User: A tryptophan on a strand of the Escherichia coli PanD regulatory factor lies under the CDR-H3 loop of this antibody Fv. What surrounds it?

Target: MKLTIIRLEKFSDQDRIDLQKIWPEYSPSSLQVDDNHRIYAARFNERLLAAVRVTLSGTEGALDSLRVREVTRRRGVGQYLLEEVLRNNPGVSCWWMADAGVEDRGVMTAFMQALGFTAQQGGWEKC

Starting design: VH: QVQLVQSGAEVKKPGSSVKVSCKASGGTISNYVIHWVRQAPGQGLEWMGGITVSTGTADYNQRFKGRVTITADESTSTAYMELSSLRSEDTAVYYCARTNIMNPYLLAMDYWGQGTLVTVSS VL: DIVMTQTPLSLSVTPGQPASISCRSSQSDKKGNLTRRLHWYLQKPGQSPQLLIYFASRRASGVPDRFSGSGSGTDFTLKISRVEAEDVGVYYCMQGLQLPYTFGQGTKLEIK

Modelled complex:
Amino acid sequence: MKLTIIRLEKFSDQDRIDLQKIWPEYSPSSLQVDDNHRIYAARFNERLLAAVRVTLSGTEGALDSLRVREVTRRRGVGQYLLEEVLRNNPGVSCWWMADAGVEDRGVMTAFMQALGFTAQQGGWEKC
Amino acid sequence: QVQLVQSGAEVKKPGSSVKVSCKASGGTISNYVIHWVRQAPGQGLEWMGGITVSTGTADYNQRFKGRVTITADESTSTAYMELSSLRSEDTAVYYCARTNIMNPYLLAMDYWGQGTLVTVSS
Amino acid sequence: DIVMTQTPLSLSVTPGQPASISCRSSQSDKKGNLTRRLHWYLQKPGQSPQLLIYFASRRASGVPDRFSGSGSGTDFTLKISRVEAEDVGVYYCMQGLQLPYTFGQGTKLEIK
Repeated sequence: MKLTIIRLEKFSDQDRIDLQKIWPEYSPSSLQVDDNHRIYAARFNERLLAAVRVTLSGTEGALDSLRVREVTRRRGVGQYLLEEVLRNNPGVSCWWMADAGVEDRGVMTAFMQALGFTAQQGGWEKC
Repeated sequence: QVQLVQSGAEVKKPGSSVKVSCKASGGTISNYVIHWVRQAPGQGLEWMGGITVSTGTADYNQRFKGRVTITADESTSTAYMELSSLRSEDTAVYYCARTNIMNPYLLAMDYWGQGTLVTVSS
Repeated sequence: DIVMTQTPLSLSVTPGQPASISCRSSQSDKKGNLTRRLHWYLQKPGQSPQLLIYFASRRASGVPDRFSGSGSGTDFTLKISRVEAEDVGVYYCMQGLQLPYTFGQGTKLEIK
């Protein structure tokens, strides 16, 4: 049983079910997926536990919609997900994550800082 | 196209307060930091603070010693700056400006309101 | 607070001639990343400030290519290759690295 980070280029029927639980606000069919609009997910026991959207433009990267499913008790899933996103996109020199009204800003700030991001007005940046 | 439209000029007495509004027309402010920048007559630009609208979190220039309060109302797409305990040195044009936090490729004040003259006189 | 120092504070230029404005910061970040937090604004007479250059060197939408920005570390330059009448106004650099955000004193550009 191994947690793996994958890039979702196509969605299986199970992926669509799991993504709907991760992101109730999005329809899986409405998600843009191409070379510059990517979805990364954490998979454990053939189920998606977390996901994040990545938008790329040149050497710039944006992260949004980072979500870890409530049913997981595994610490570090979100951290591992973002670490692998950064590792798998080495051409990106600067990352940005907007503060879109996170539930616990203090927890999110500590989390992003542990990943080497710096808090800025309106979000977190790692260059 | 979204525009930032500010409230009209005000004349105030020392010791009073002023509240300037900044309304986004034709759009929402949810994706922005709304900044407040002032310019005394013949002087340069001074950043007063800003609010991350999605969280309601405001950051301030401590030079104002807690005299400034910045708020936003997403339902009306309007941000506010209130400056209290006014002094004659607070006579200035007050600008609002925005940064789109969902556009990491241009994290700057890319659009400014028209400015609001506040005159503080005895 | 980070101090942004502009030189010169005033500039009088014959139309068609180049102009150059310097901006120095009292600090950089630990990695020298001020370039992504260094912006230039132009305030034309009677107008609000407008974004001219962002991230030290990128032109904002609609800005003519005679404007260019450069620099690294704590030293930055705005250049105008051929000054035109519509370029008159006050030019400000600004740092967005740390709160409070700060502007340079401004450089007033006039036509000789």

Reply: That is target Trp96, met by heavy Ile101, Pro104 and Leu107. Nearby, CDR-H2 lies against the target loops carrying Asp99 and Gln121, while light-chain arginines pair with target Glu60 and Glu125. Antibody residues are labelled heavy or light, and numbering runs sequentially along each chain. All structures and outcomes here are computed rather than measured, with changes in binding taken from how a structure prediction model rates each interface.

User: What happens with heavy Tyr105 to Gly, in CDR-H3?

Reply: Predicted affinity stays about level, so the starting sequence remains the working design. The tyrosine rests against target Ser57 and Glu60 and hydrogen-bonds to the backbone of target Thr55, whereas glycine only grazes Glu60. The contacts do not explain why losing the ring costs so little.

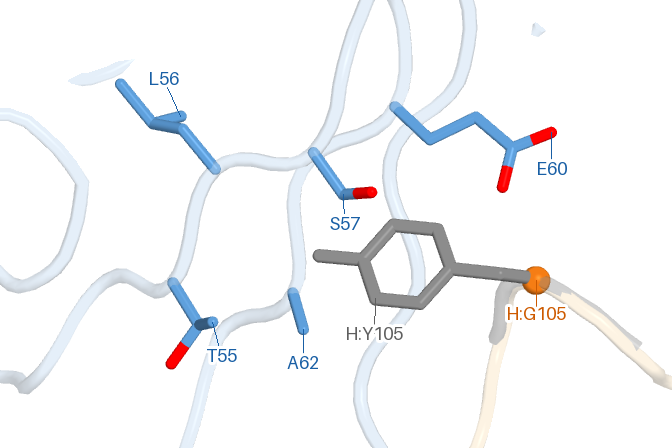
Heavy Tyr105 to Gly, with the old side chain in gray, the new residue in orange, and target residues including Thr55, Ser57 and Glu60 in blue. Throughout, dashed lines are the polar contacts of just the one model drawn; only those that persist from model to model count as bonds in the text.

User: How about heavy Ser30 to Arg, heavy Ser54 to Ala and light Arg37 to Lys together?

Reply: Predicted affinity rises, and all three substitutions enter the working design. Heavy Arg30, in CDR-H1, just reaches target Ala100. Heavy Ala54, in CDR-H2, stays against Ala100 but gives up the serine's hydrogen bond to the target Asp99 backbone. Light Lys37, in CDR-L1, preserves the salt bridge to target Glu125. These modest shifts do not single out a cause.

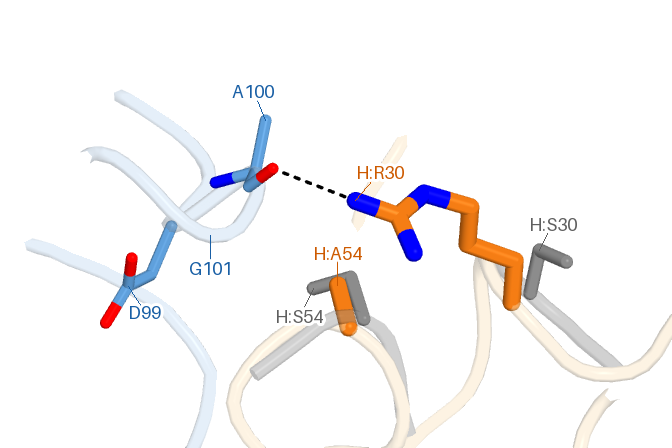
Heavy Ser54 to Ala and Ser30 to Arg, beside target Asp99, Ala100 and Gly101.

User: And heavy Ile101 to Lys, in CDR-H3?

Reply: Predicted affinity falls sharply, so isoleucine stays. It makes a backbone hydrogen bond to target Trp96 and fits against target Ala98 and Gly122. The lysine design has no reliably modelled pose, so its contacts are unknown, but burying a charge in this largely nonpolar spot is probably costly.

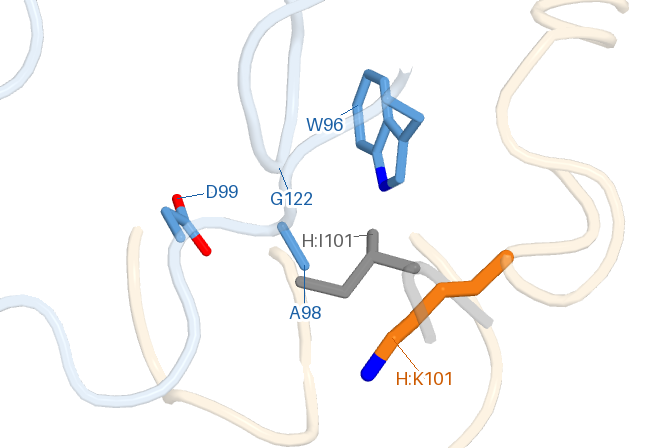
Heavy Ile101 to Lys, with target Trp96, Ala98 and Gly122.

User: What about heavy Arg30 to Phe, Ile51 to Gln and Thr55 to Gln?

Reply: This design falls in predicted affinity and is set aside. Heavy Gln55 adds hydrogen bonds to the backbone of target Asp99 and Val102, and heavy Phe30 brushes target Ala100 as the arginine does. However, heavy Gln51 loses a faint contact with target Gln121, and neighbouring heavy Thr52 lets go of target Gly122. The new bonds may come at the expense of how CDR-H2 sits.

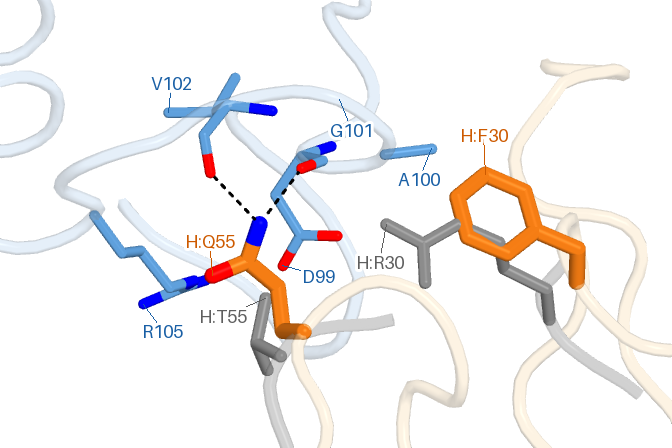
Heavy Thr55 to Gln and Arg30 to Phe, near target Asp99, Ala100, Val102 and Arg105.

User: What does heavy Ala54 to Gln do?

Reply: It makes predicted affinity fall, and alanine is retained. Either residue leans on target Ala100, but with glutamine, heavy Thr52 loses its hydrogen bond to target Gly122 and heavy Pro104 leaves target Ala62. Despite some new contacts elsewhere, the longer side chain seems to disturb the fit.

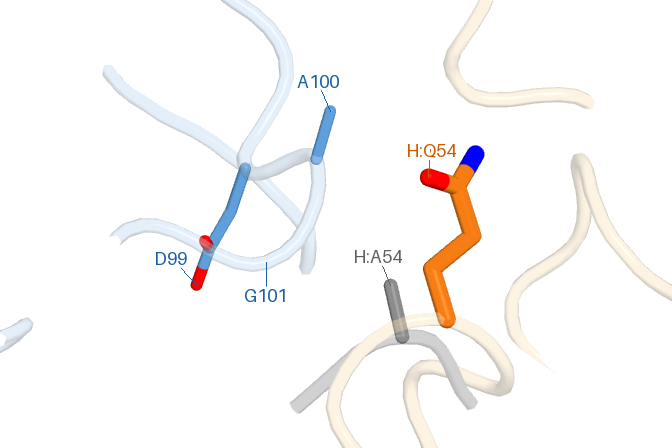
Heavy Ala54 to Gln, alongside target Asp99, Ala100 and Gly101.

User: Suppose heavy Trp47 to Ser, heavy Ile101 to Leu and light Lys37 to Asn are combined?

Reply: Predicted affinity falls, leaving the working design as it is. Light Asn37 cannot form the salt bridge to target Glu125. Heavy Leu101 keeps the backbone bond to target Trp96 but loses target Ala98. Heavy Ser47 removes a framework tryptophan that skims target Gln121 and typically supports the pairing of heavy and light chains. Any of these could contribute.

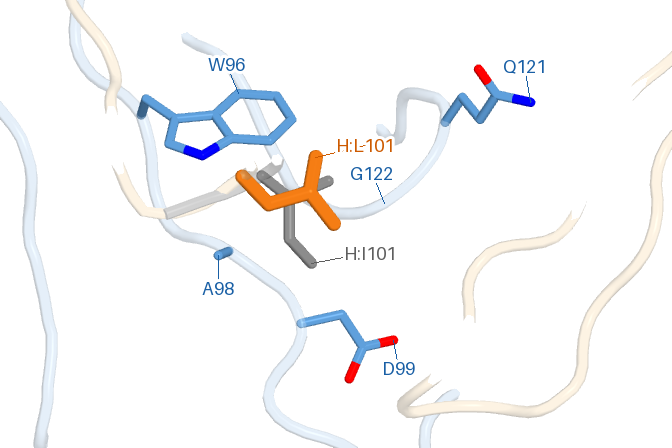
Heavy Ile101 to Leu, among target Trp96, Ala98 and Gly122.

User: How does heavy Tyr105 to Phe fare?

Reply: There is a slight rise in predicted affinity, and phenylalanine joins the working design. Without the hydroxyl, the hydrogen bond to the target Thr55 backbone disappears, and the ring lies against that residue as well as target Ser57 and Glu60. The hydroxyl's bond may not repay the cost of shedding its water.

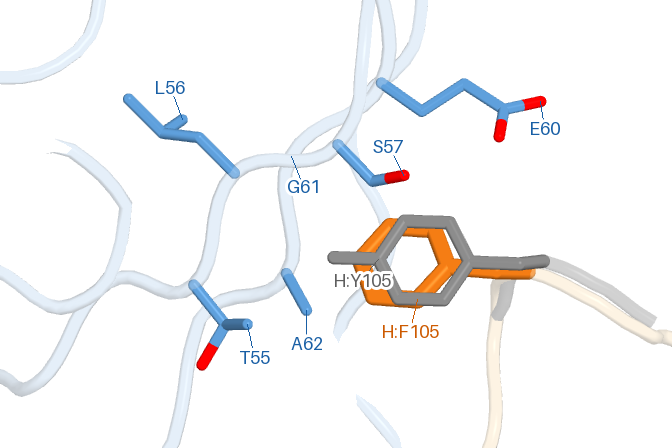
Heavy Tyr105 to Phe, next to target Thr55, Ser57 and Glu60.

User: What of heavy Ala54 to Trp, heavy Phe105 to Tyr and light Arg36 to Lys?

Reply: Predicted affinity falls a long way, and none is kept. Light Arg36 bridges target Glu60 and Glu125, while lysine, with its more compact charged group, holds only Glu60. Heavy Trp54 spreads onto target Gly101, heavy Tyr105 bonds to target Ser57, and target Gln121 loses its hydrogen bonds to heavy Asp59 and light Tyr101. Tyrosine alone differs only slightly from phenylalanine, so the other substitutions or the combination probably account for most of the drop.

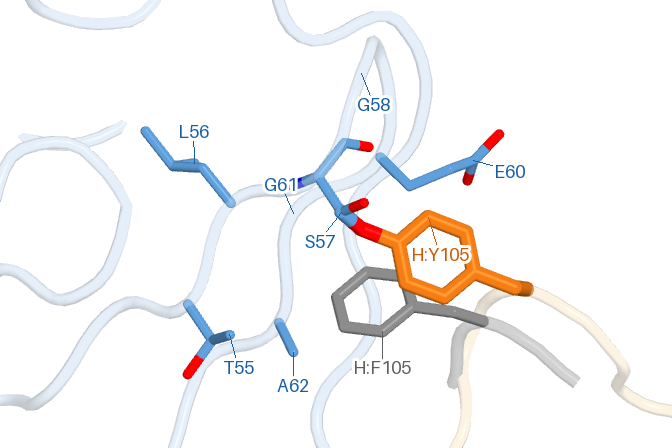
Heavy Phe105 to Tyr, with target Thr55, Ser57 and Glu60.

User: And heavy Thr55 to Ser, in CDR-H2?

Reply: Predicted affinity rises, so the working design takes the serine. Threonine rests on target Asp99 and Arg105, whereas serine hydrogen-bonds to Asp99 and sits against target Gly101. Heavy Thr52 now meets target Asp99, and heavy Thr57 meets target Arg105. Dropping the methyl group plausibly lets the hydroxyl and its loop settle closer.

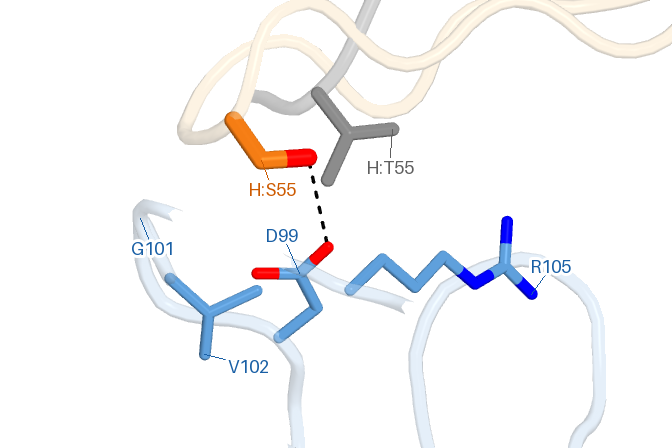
Heavy Thr55 to Ser, near target Asp99, Gly101 and Arg105.

User: What comes of heavy Ile101 to Phe?

Reply: A fall in predicted affinity, so isoleucine remains. The backbone bond to target Trp96 survives, and the ring touches target Ala98, Asp99 and Gly122, but the isoleucine's packing against Trp96 is gone. Being hydrophobic appears insufficient here without the matching shape.

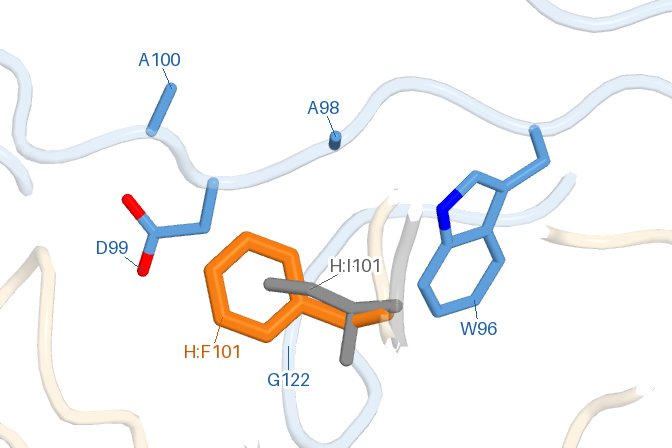
Heavy Ile101 to Phe, among target Trp96, Ala98, Asp99 and Gly122.

User: What about heavy Ala54 to Ser on its own?

Reply: Predicted affinity hardly moves, and alanine stays. Serine keeps the contact with target Ala100 and adds hydrogen bonds to the backbone of target Asp99 and Gly101. These may merely replace bonds to water, or be offset by losses such as heavy Ile101's packing against target Trp96.

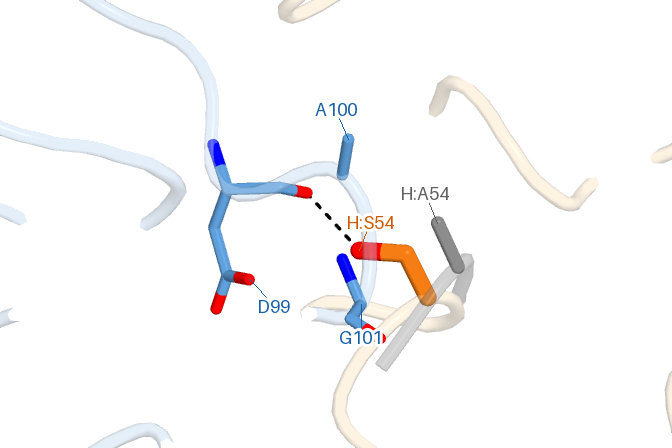
Heavy Ala54 to Ser, beside target Asp99, Ala100 and Gly101.

User: In CDR-L1, what follows from light Lys30 to Pro, Thr35 to Pro and Lys37 to Arg?

Reply: Predicted affinity falls, and the set is dropped. Light Arg37 maintains the salt bridge to target Glu125 and adds contact with target Gln120, while light positions 30 and 35 have no lasting target contact before or after. The contacts do not explain the loss, though the prolines might distort the loop.

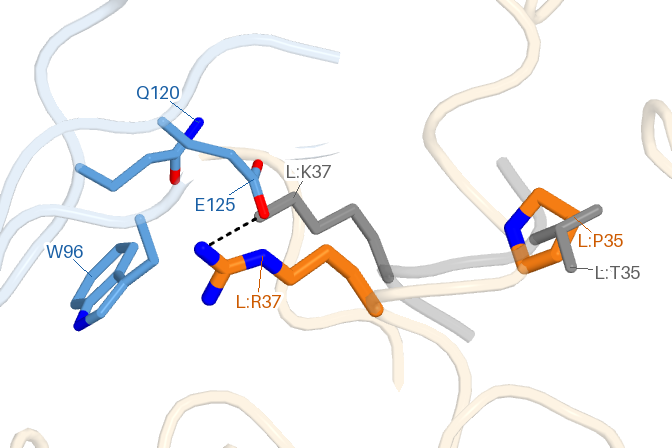
Light Lys37 to Arg and Thr35 to Pro, with target Trp96, Gln120 and Glu125.

User: How does heavy Ser55 to Asn compare?

Reply: With asparagine, predicted affinity falls, so serine is kept. The amide still hydrogen-bonds to target Asp99 and touches target Gly101, but heavy Thr57 parts from target Arg105 and heavy Ile101 no longer packs against target Trp96. The position seems to favor a very small polar side chain.

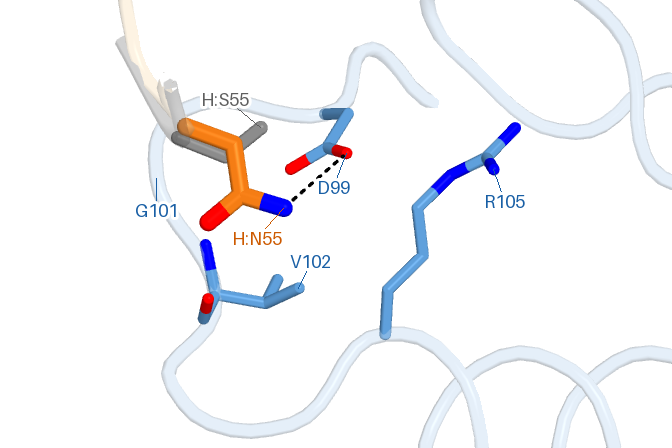
Heavy Ser55 to Asn, near target Asp99, Gly101 and Arg105.

User: And heavy Ala54 to Ser, Ala58 to Thr and Met102 to Phe?

Reply: Predicted affinity is essentially unchanged, and the working design stands. Heavy Phe102 lies against target Ala98 and Ala100, where methionine only skims target Asp64 and Ala98. Heavy Ser54 bonds to the target Asp99 backbone, and heavy Thr58 stays clear of the target. Lost packing between heavy Ile101 and target Trp96 may help cancel the gains.

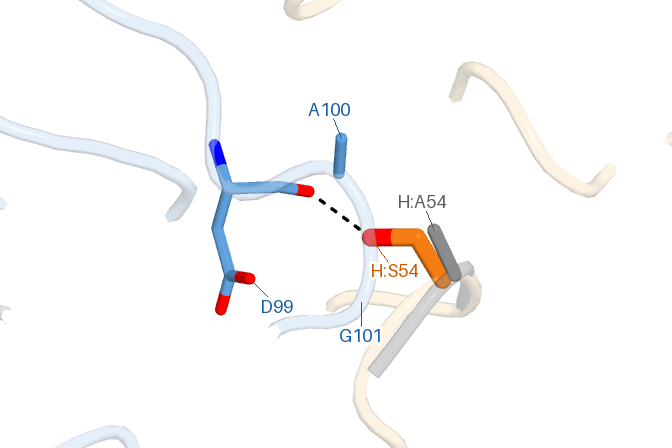
Heavy Ala54 to Ser, with target Asp99, Ala100 and Gly101.

User: What does heavy Pro104 to Val do in CDR-H3?

Reply: It leaves predicted affinity about the same, and proline remains. Valine covers the same target residues, Ala62 and Trp96, which suggests that a compact nonpolar side chain matters more here than proline's rigid ring.

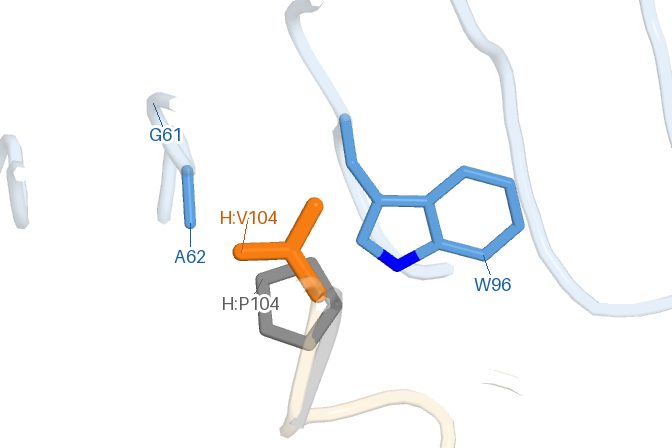
Heavy Pro104 to Val, alongside target Gly61, Ala62 and Trp96.

User: How about heavy Arg30 to Leu?

Reply: Predicted affinity holds steady, and leucine is not adopted. In the working design the arginine hydrogen-bonds to the backbone of target Ala100, while leucine makes no stable contact. That bond appears to be worth little.

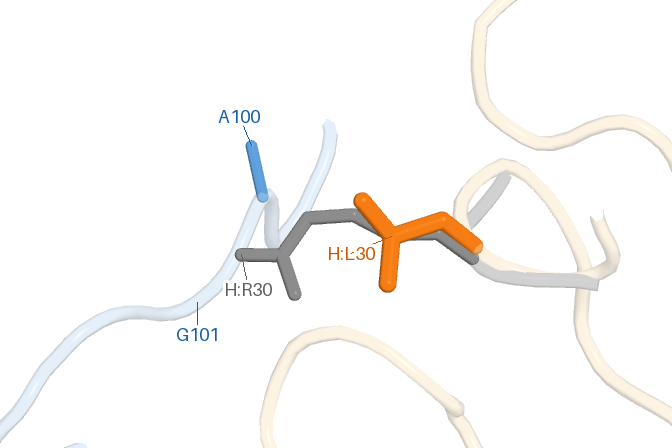
Heavy Arg30 to Leu, near target Ala100 and Gly101.

User: What happens with heavy Ile101 to Tyr, heavy Leu107 to Ile and light Arg58 to His?

Reply: Predicted affinity falls steeply, and all three are discarded. Light His58, in CDR-L2, loses the salt bridge to target Glu60, which also slips away from heavy Phe105. Heavy Tyr101 bonds to the target Asp99 backbone but stops packing against target Trp96, although heavy Ile107 still touches that tryptophan. Both lost charge pairing and a bulky ring could contribute.

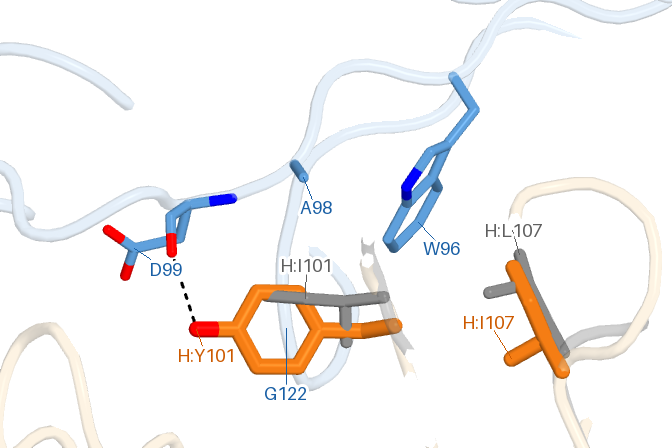
Heavy Ile101 to Tyr and Leu107 to Ile, among target Trp96, Ala98, Asp99 and Gly122.

User: And heavy Ala54 to Ser, Ser55 to Thr and Phe105 to Gly?

Reply: Together they bring a fall in predicted affinity and are not carried forward. Heavy Ser54 gains a bond to the target Asp99 backbone, but heavy Thr55 loses the bond to that residue's side chain, and heavy Gly105 gives up the ring's packing against target Thr55, Ser57 and Glu60. Serine at heavy 54 is neutral alone, which points to the other two substitutions.

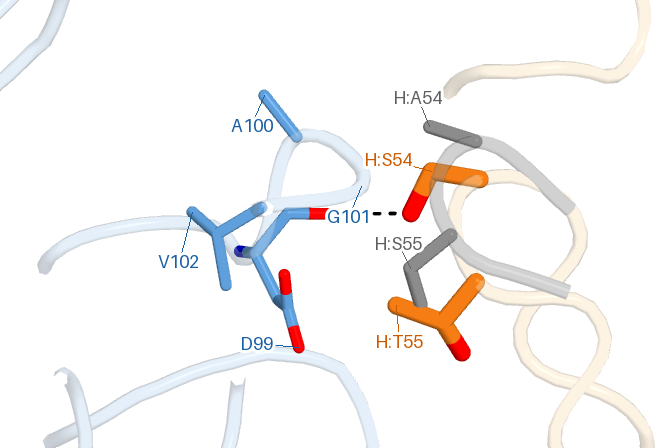
Heavy Ala54 to Ser and Ser55 to Thr, beside target Asp99, Ala100 and Gly101.

User: Which design comes out best overall?

Reply: The working design, which carries heavy Ser30 to Arg, Ser54 to Ala, Thr55 to Ser and Tyr105 to Phe, plus light Arg37 to Lys. Its predicted affinity is far above that of the start, and its interface is modelled with confidence.

Final design: VH: QVQLVQSGAEVKKPGSSVKVSCKASGGTIRNYVIHWVRQAPGQGLEWMGGITVASGTADYNQRFKGRVTITADESTSTAYMELSSLRSEDTAVYYCARTNIMNPFLLAMDYWGQGTLVTVSS VL: DIVMTQTPLSLSVTPGQPASISCRSSQSDKKGNLTRKLHWYLQKPGQSPQLLIYFASRRASGVPDRFSGSGSGTDFTLKISRVEAEDVGVYYCMQGLQLPYTFGQGTKLEIK

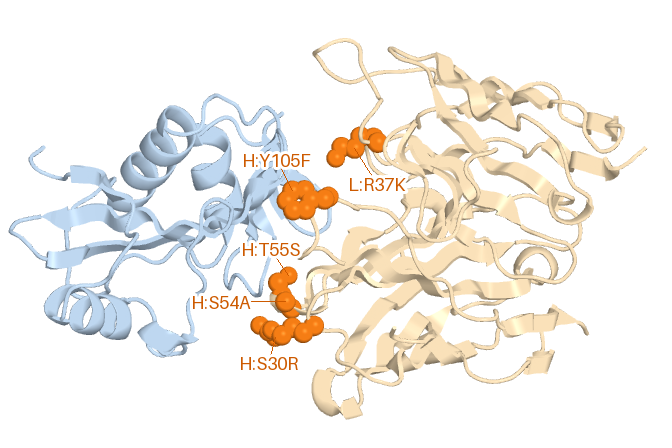
The whole final complex, with the target in pale blue, the binder in pale orange and side chains that differ from the start as orange spheres.

User: So what does this target want from a binder?

Reply: The predictions favor aliphatic side chains around target Trp96: isoleucine at heavy 101, proline or valine at heavy 104, and the retained leucine at heavy 107. At heavy 105, phenylalanine has a slight edge over tyrosine. Along the target loop from Asp99 to Gly101 they favor small residues, with serine at heavy 55 and alanine or serine at heavy 54. Heavy 30 accepts arginine or leucine.

They also appear to favor positive charges facing target Glu60 and Glu125, with arginine at light 36 and 58 and a basic residue at light 37, though that evidence comes only from combined substitutions. They disfavor lysine or an aromatic ring at heavy 101, larger side chains at heavy 54 and 55, and possibly prolines in CDR-L1.